Designing a minibinder against Meloidogyne major sperm protein

An exposed leucine sits amid the strands of this site on Meloidogyne major sperm protein, with a tyrosine and a pair of glycines to one side and charged residues around the rim. The binder is a 64-residue miniprotein. Structures and outcomes here are all computed, so read every effect on binding as a prediction.

Target sequence: MRGRAGVQRQRSPSPLRSGFEIVEQVRASPKRLVFNAKGGYDAFILSNDSTGVKYGFKIMSTDNDFFKFTPIIGFLSASSAVKIHVLRERGPQASGDRCEILFKRVDRNMNDPVAVFAGKPVPDCILQVELVTR

Starting binder: EEFESYESLLSEMRKRFKEKGEVEVELLFESDKKPFVFGVEKDRIEEIAEVLAEFLPYAKISFI

Predicted starting complex, target first:
Amino acid sequence: MRGRAGVQRQRSPSPLRSGFEIVEQVRASPKRLVFNAKGGYDAFILSNDSTGVKYGFKIMSTDNDFFKFTPIIGFLSASSAVKIHVLRERGPQASGDRCEILFKRVDRNMNDPVAVFAGKPVPDCILQVELVTR
Amino acid sequence: EEFESYESLLSEMRKRFKEKGEVEVELLFESDKKPFVFGVEKDRIEEIAEVLAEFLPYAKISFI
Repeated sequence: MRGRAGVQRQRSPSPLRSGFEIVEQVRASPKRLVFNAKGGYDAFILSNDSTGVKYGFKIMSTDNDFFKFTPIIGFLSASSAVKIHVLRERGPQASGDRCEILFKRVDRNMNDPVAVFAGKPVPDCILQVELVTR
Repeated sequence: EEFESYESLLSEMRKRFKEKGEVEVELLFESDKKPFVFGVEKDRIEEIAEVLAEFLPYAKISFI
């Protein structure tokens, strides 16, 4: 059962909702990207499996000096996917690199993804993708 | 030099692997001041050429 909790900013289920849970239907695949020590390219897909929820997304990484994400901020419409290109510049790997993808439910008419994340909002969901250098 | 397409990028990368045994790409997005430099693995040349072709409207691509 979807749509009744579409404007809530909580990721956890509400026990008062007749036993259904509020589950954000976004995913990232794969969950691990691999790069060469000389730098490289890889990609992951953000998917929205919902039929009626639109999200803004923003990507944060533990080491922004070495990674570029394209797009780094945007929208993920219902029943849609967005490919995220990830470039790693050559250089020494820091252990434990990862990125986080912050999601916020938005009105279908929202058209400014930067505004969605202004003011440090609490995300509705956070996904992680590992960034491994070999 | 200027690259117009997937085919021209792929052709250049294949040439460089044959001649030098390696390929490095310099990718400067219009939105950035500093280029990204990265190496291309031989078994991913076609995939990378596709990606670079996708960036052609937004970036200058050079091979080092």

At the start, the binder's second strand makes backbone hydrogen bonds with target Lys38 and Arg90. From that strand, binder Phe36 and Phe38 flank target Leu87, while the binder's second helix lies across target Tyr41 and His85. Every substitution below is made in the binder, and each step is compared with the running best.

The first step, Asp32Lys, comes out ahead in the prediction. The loop aspartate forms a salt bridge with target Lys68, whereas the lysine finds no lasting partner. Binder Phe29, Phe36 and Glu54 each lose a contact too, so the contacts do not explain the gain. Lys32 is carried forward.

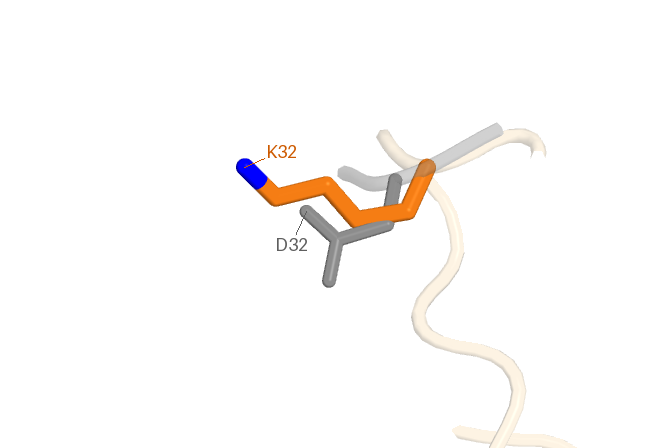
Asp32Lys with the old binder laid onto the new pose, the old side chain gray and the new one orange; target residues, blue in the close-ups, are too distant to appear here. Throughout, dashed lines are the polar contacts of just the one model drawn; the description keeps to bonds found in a majority of the models.

With Phe36Leu, predicted binding is weaker. The phenylalanine rests against target Phe66, Lys68, Leu87, Arg88 and Glu89, and leucine keeps only Leu87 and Glu89. It is still hydrophobic, but probably too small to span a patch that suits a broad, flat ring. Phe36 stays.

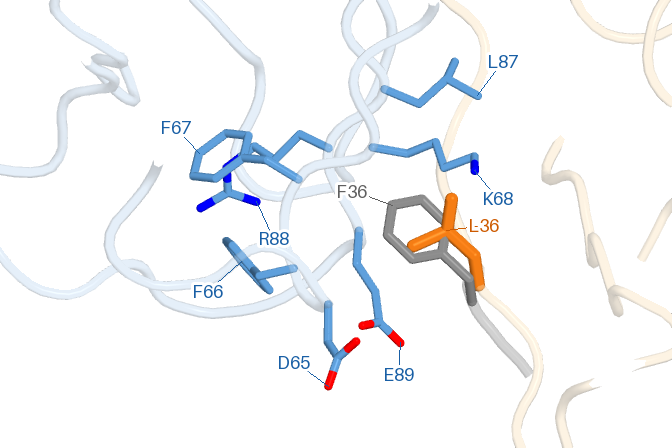
Phe36Leu beside target Phe66, Lys68, Leu87, Arg88 and Glu89.

Leu27Phe gives a predicted loss and is dropped. On the binder's first strand, the leucine only grazes target Leu87, while the ring makes fuller contact. That added contact does not account for a loss, and any cost of fitting the larger side chain is conjecture.

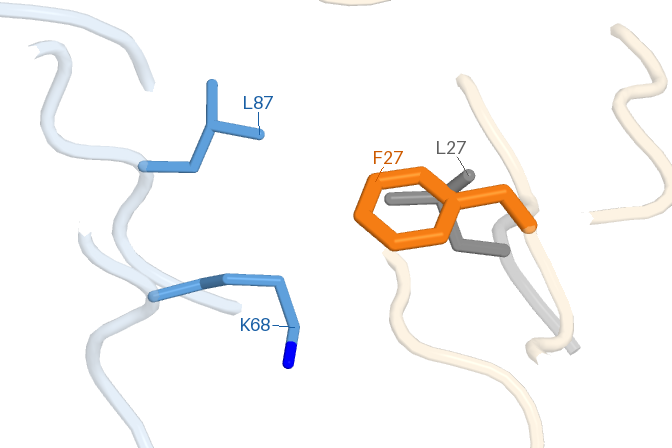
Leu27Phe near target Lys68 and Leu87.

Arg44Gly leaves the prediction about level. The loop arginine leans on target Tyr41 and pairs with Asp42, and glycine does neither. Binder Val51 also loses Tyr41, while binder Glu47 picks up a salt bridge with target Lys83. Either the arginine contributes little or the new contacts compensate. The running best is unchanged.

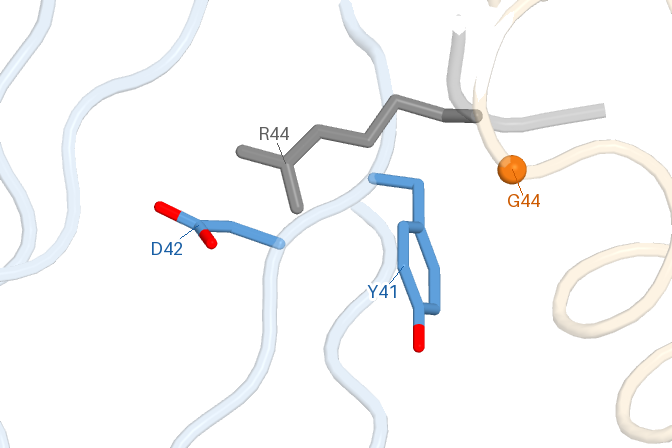
Arg44Gly beside target Tyr41 and Asp42.

Together, Val37Asn, Gly39Thr and Ile48Ser fall far behind in the prediction, and none is kept. Asn37 retains the backbone pairing with target Arg90 but loses a hydrogen bond to Glu89. Thr39 gives up the backbone bond to target Lys38, and Ser48 scarcely reaches target Tyr41, which the isoleucine covers. Poorer strand pairing and lost hydrophobic contact are both plausible causes, but this step cannot separate them.

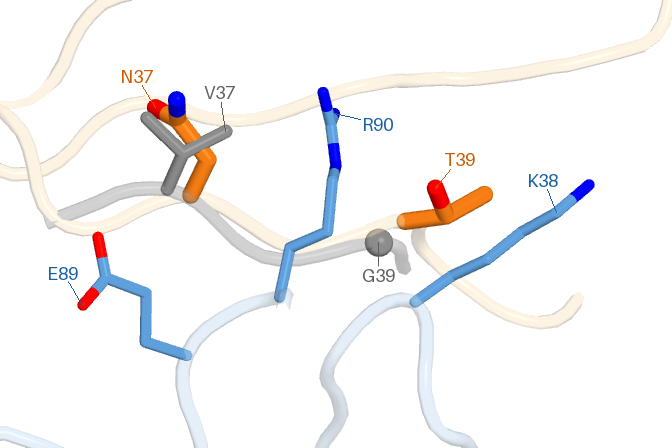
Val37Asn and Gly39Thr with target Lys38, Glu89 and Arg90.

Pro35Tyr is expected to hurt badly and is set aside. The proline just brushes target Glu89, and the variant cannot be placed on the target with confidence, so there are no new contacts to read. Proline restricts the backbone, and here it may shape the loop that leads into binder Phe36.

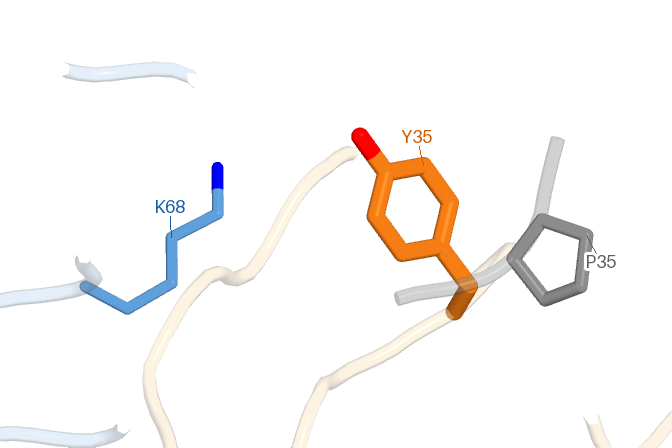
Pro35Tyr laid onto the earlier design's pose, near target Lys68.

Phe36Asn is computed to be unfavorable. The amide forms hydrogen bonds with target Asp65 and Glu89 but abandons the ring's contacts with Phe66, Lys68, Leu87 and Arg88. Binder Phe38 also shifts off target Gly39 and Gly40. Exposed hydrogen bonds compete with water and apparently cannot repay the lost packing, so the phenylalanine remains.

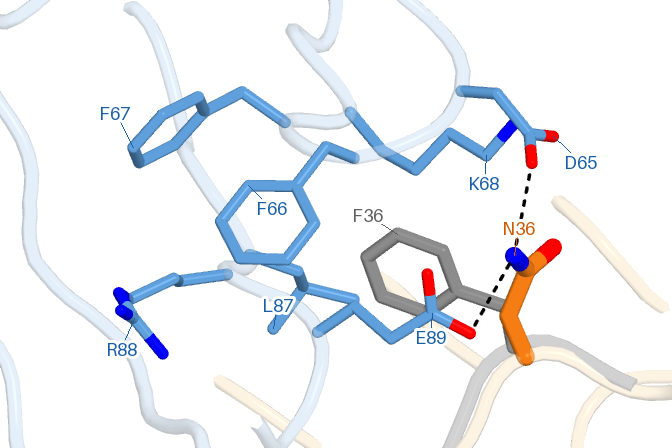
Phe36Asn among target Asp65, Phe66, Lys68, Leu87 and Glu89.

For Phe36Lys, the predicted loss is large. Lysine makes a salt bridge with target Glu89, bonds to the backbone of Asp65 and still touches Lys68, but it leaves Phe66, Leu87 and Arg88. Matching a nearby charge seems a poor trade for nonpolar coverage, and the substitution is discarded.

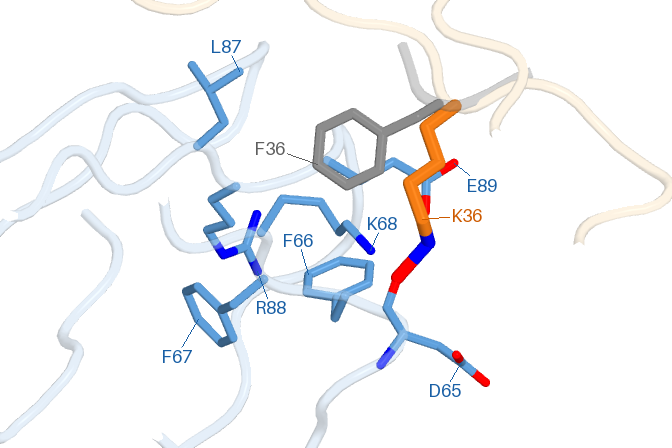
Phe36Lys among target Asp65, Lys68, Leu87 and Glu89.

Gly39Glu brings a predicted gain and joins the running best. The backbone hydrogen bond to target Lys38 survives, and the new side chain now lies against that lysine. Glutamate is less flexible than glycine and may steady the strand. Its charge also suits the neighbor, though the modeled contact is packing rather than a salt bridge.

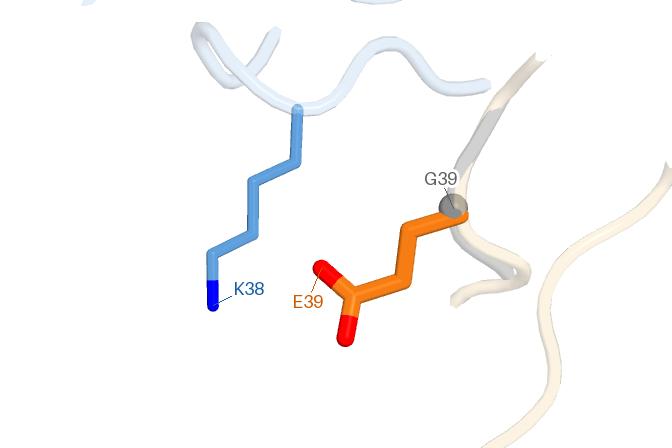
Gly39Glu beside target Lys38.

Arg44Glu, Glu50Ala and Glu54Gln together make no appreciable difference to predicted binding and are not retained. Glu44 still touches target Tyr41 but loses the salt bridge to Asp42. On the helix, Ala50 gives up a faint contact with target His85, and Gln54 has a looser hold on target Thr70. Even a charge reversal is tolerated in this combination, which suggests the Asp42 pairing is dispensable.

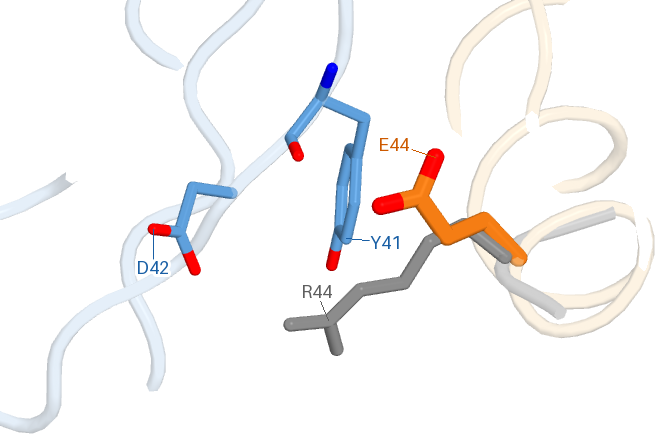
Arg44Glu beside target Tyr41 and Asp42.

Predicted binding is much weaker with Phe38Tyr. Both rings lie against target Gly39, Gly40 and Leu87, so the contacts alone do not reveal why. Glycines let a side chain come right up to the backbone, and such a close fit may leave neither room nor a partner for the hydroxyl. Phe38 is kept.

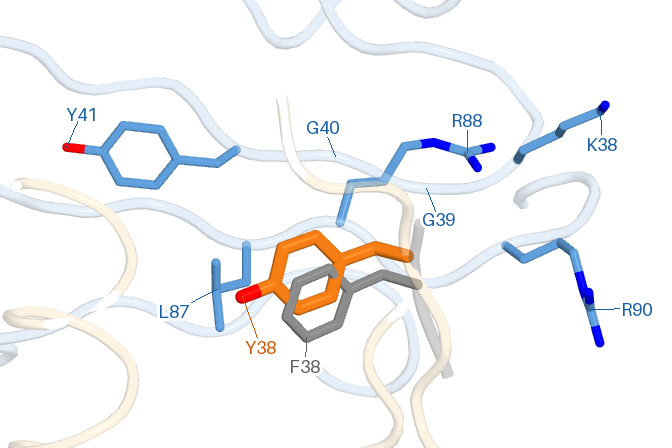
Phe38Tyr against target Gly39, Gly40 and Leu87.

Phe36Tyr comes out far behind in the prediction and is not adopted. The tyrosine keeps target Lys68, Leu87 and Glu89 but loses the phenylalanine's reach to Asp65, Phe66 and Arg88. Binder Glu39 also exchanges its backbone bond with target Lys38 for a salt bridge. The hydroxyl may displace the ring and disturb the strand with it.

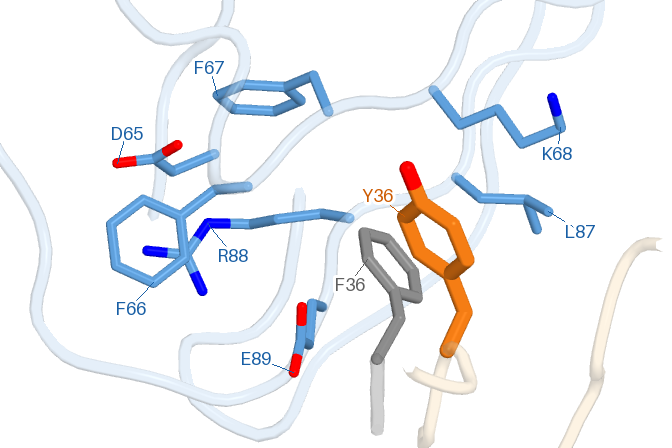
Phe36Tyr among target Asp65, Phe66, Lys68, Leu87 and Arg88.

Phe38His is computed to be strongly unfavorable. Histidine preserves the contacts with target Gly39, Gly40 and Leu87 and adds hydrogen bonds to the backbone of Gly39 and Arg88. The likely cost is stripping water from a polar ring in a place better suited to a nonpolar one. The running best stands.

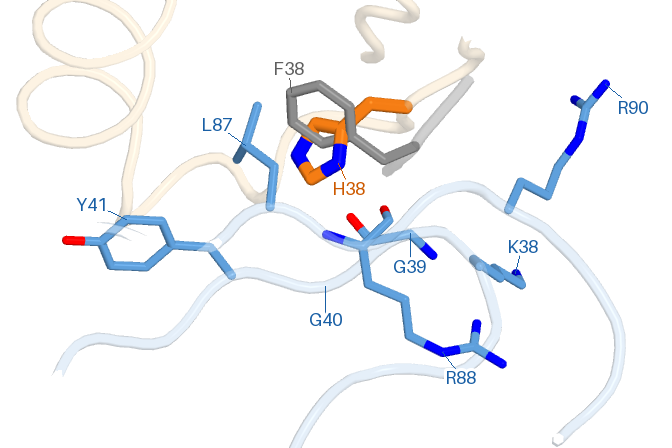
Phe38His with target Gly39, Gly40, Leu87 and Arg88.

A large predicted loss follows Phe29Tyr, which is also left behind. This first-strand phenylalanine lies along target Lys68, whose long carbon chain makes a reasonable partner for a ring. Tyrosine holds no consistent contact, and binder Lys32 ends up near the like charge of target Lys68. The hydroxyl may upset the local fit.

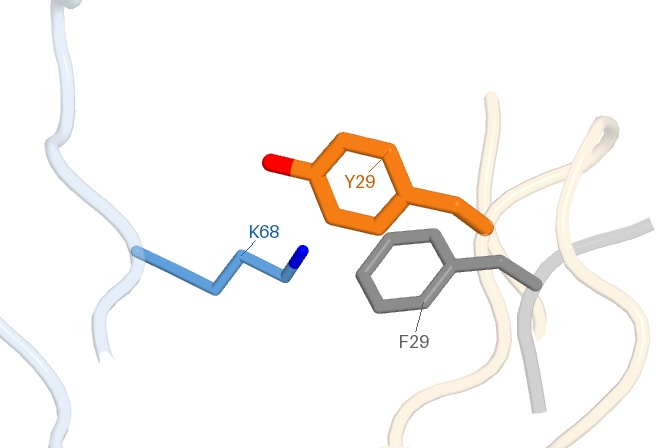
Phe29Tyr near target Lys68.

Phe38Trp is expected to hurt severely, and it goes no further. The phenylalanine fits against target Gly39, Gly40 and Leu87, but the tryptophan variant has no reliable modeled position on the target. The double ring is probably too large for that space.

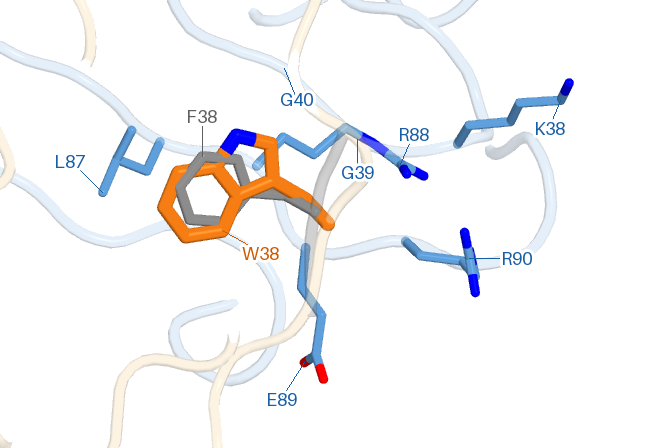
Phe38Trp with target Gly39, Gly40, Leu87 and Arg88.

With Phe38Ile, predicted binding is far weaker, so the phenylalanine stays. Isoleucine only skims target Gly39, Gly40, Leu87 and their neighbors, where the ring makes firm contact. Being hydrophobic appears insufficient: a shorter side chain that branches close to the backbone seems unable to fill the space.

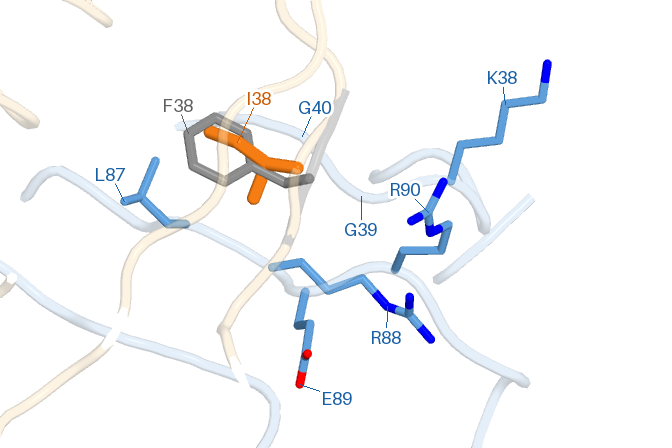
Phe38Ile with target Gly39, Gly40, Leu87 and Glu89.

The combination of Arg44Lys, Glu47Asp and Ile48Val comes out ahead in the prediction, and all three are carried forward. Each position keeps its contact with target Tyr41. Lys44 drops the salt bridge to target Asp42, while Asp47 gains one with target Lys83. Shorter side chains may settle better around the tyrosine, but no single substitution can be credited, and a Lys83 bridge also appears with Arg44Gly without a gain.

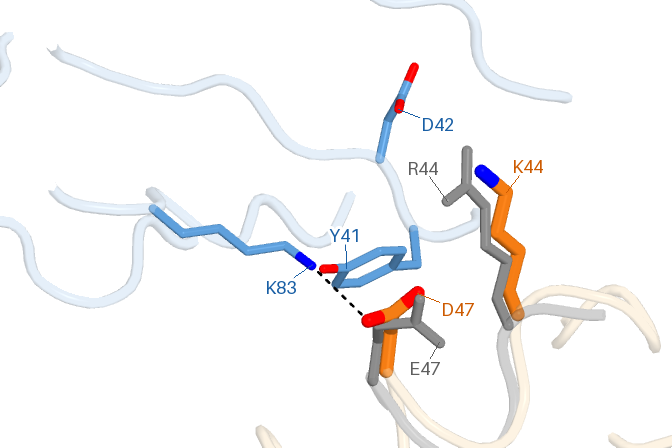
Glu47Asp and Arg44Lys around target Tyr41, Asp42 and Lys83.

Glu54Leu, Lys60Ser and Ile64Arg leave predicted binding essentially unchanged and are not kept. Leu54 brushes target Thr70, as the glutamate does, and now His85 as well. Positions 60 and 64, on the binder's third strand, make no lasting contact before or after. The neutral result fits their distance from the main interface, despite small contact gains elsewhere.

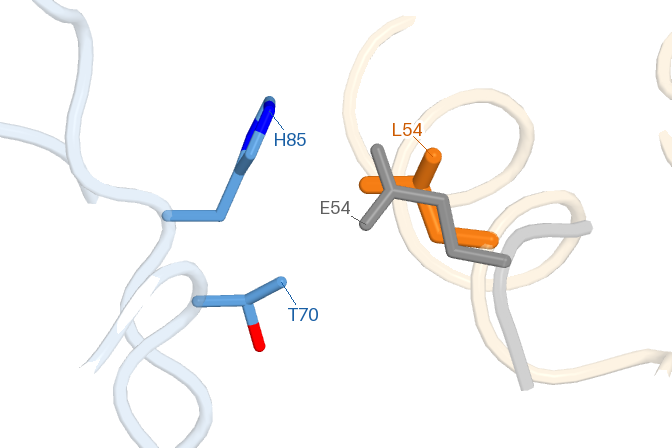
Glu54Leu near target Thr70 and His85.

Leu27Phe, Phe38Met and Glu50Asp together come out even in the prediction, so the running best holds. Phe27 again makes fuller contact with target Leu87, and Asp50 loses a marginal touch on target His85. Met38 keeps the ring's contacts with target Gly39, Gly40 and Leu87, perhaps because it is long, flexible and nonpolar. Methionine is not tested alone, so its tolerance may depend on the accompanying substitutions.

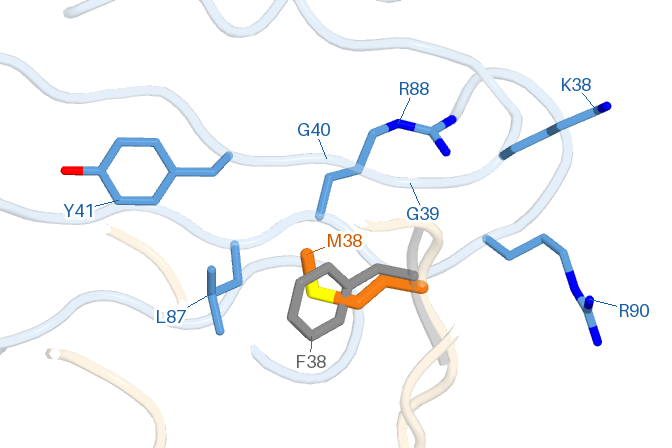
Phe38Met against target Gly39, Gly40 and Leu87.

The best design overall carries Asp32Lys, Gly39Glu, Arg44Lys, Glu47Asp and Ile48Val. It comes out far ahead of the starting binder in the prediction, and its interface is modeled with confidence.

Final binder: EEFESYESLLSEMRKRFKEKGEVEVELLFESKKKPFVFEVEKDKIEDVAEVLAEFLPYAKISFI

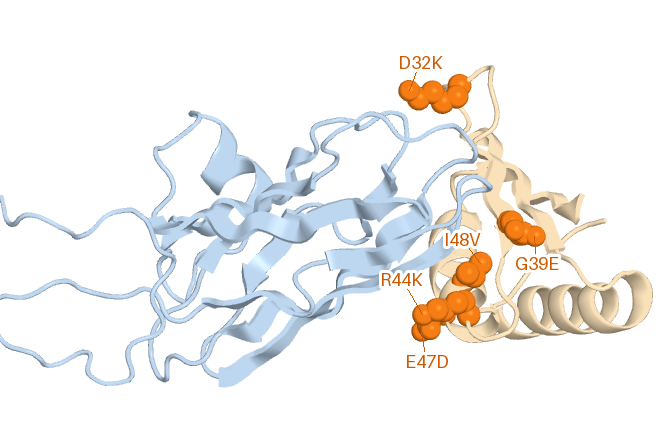
The whole final complex, with the target pale blue, the binder pale orange and the side chains that differ from the start shown as orange spheres.

For this target, the predictions favor a binder strand paired through its backbone with target Lys38 and Arg90, presenting nonpolar side chains on either side of target Leu87. Binder position 36 does best with phenylalanine, reaching from target Phe66 to Glu89. Position 38 suits phenylalanine over target Gly39 and Gly40, with methionine a possible alternative. Binder Phe29 against target Lys68 and Pro35 in the loop before the strand are both worth preserving, and glutamate is favored over glycine at binder position 39.

Around target Tyr41, the favored arrangement is binder Lys44, Asp47 and Val48 as a set, with Val51 adding nonpolar cover and Asp47 facing target Lys83. Lysine is preferred to aspartate at binder position 32, for reasons the contacts leave open. Binder positions 44, 50, 54, 60 and 64 look tolerant, though mostly on the evidence of combined substitutions.

The predictions argue against tyrosine at binder positions 29, 35, 36 and 38, against smaller or polar replacements at 36, and against histidine, tryptophan or isoleucine at 38. In these models, extra hydrogen bonds and salt bridges do not make up for losing a close nonpolar fit around target Leu87.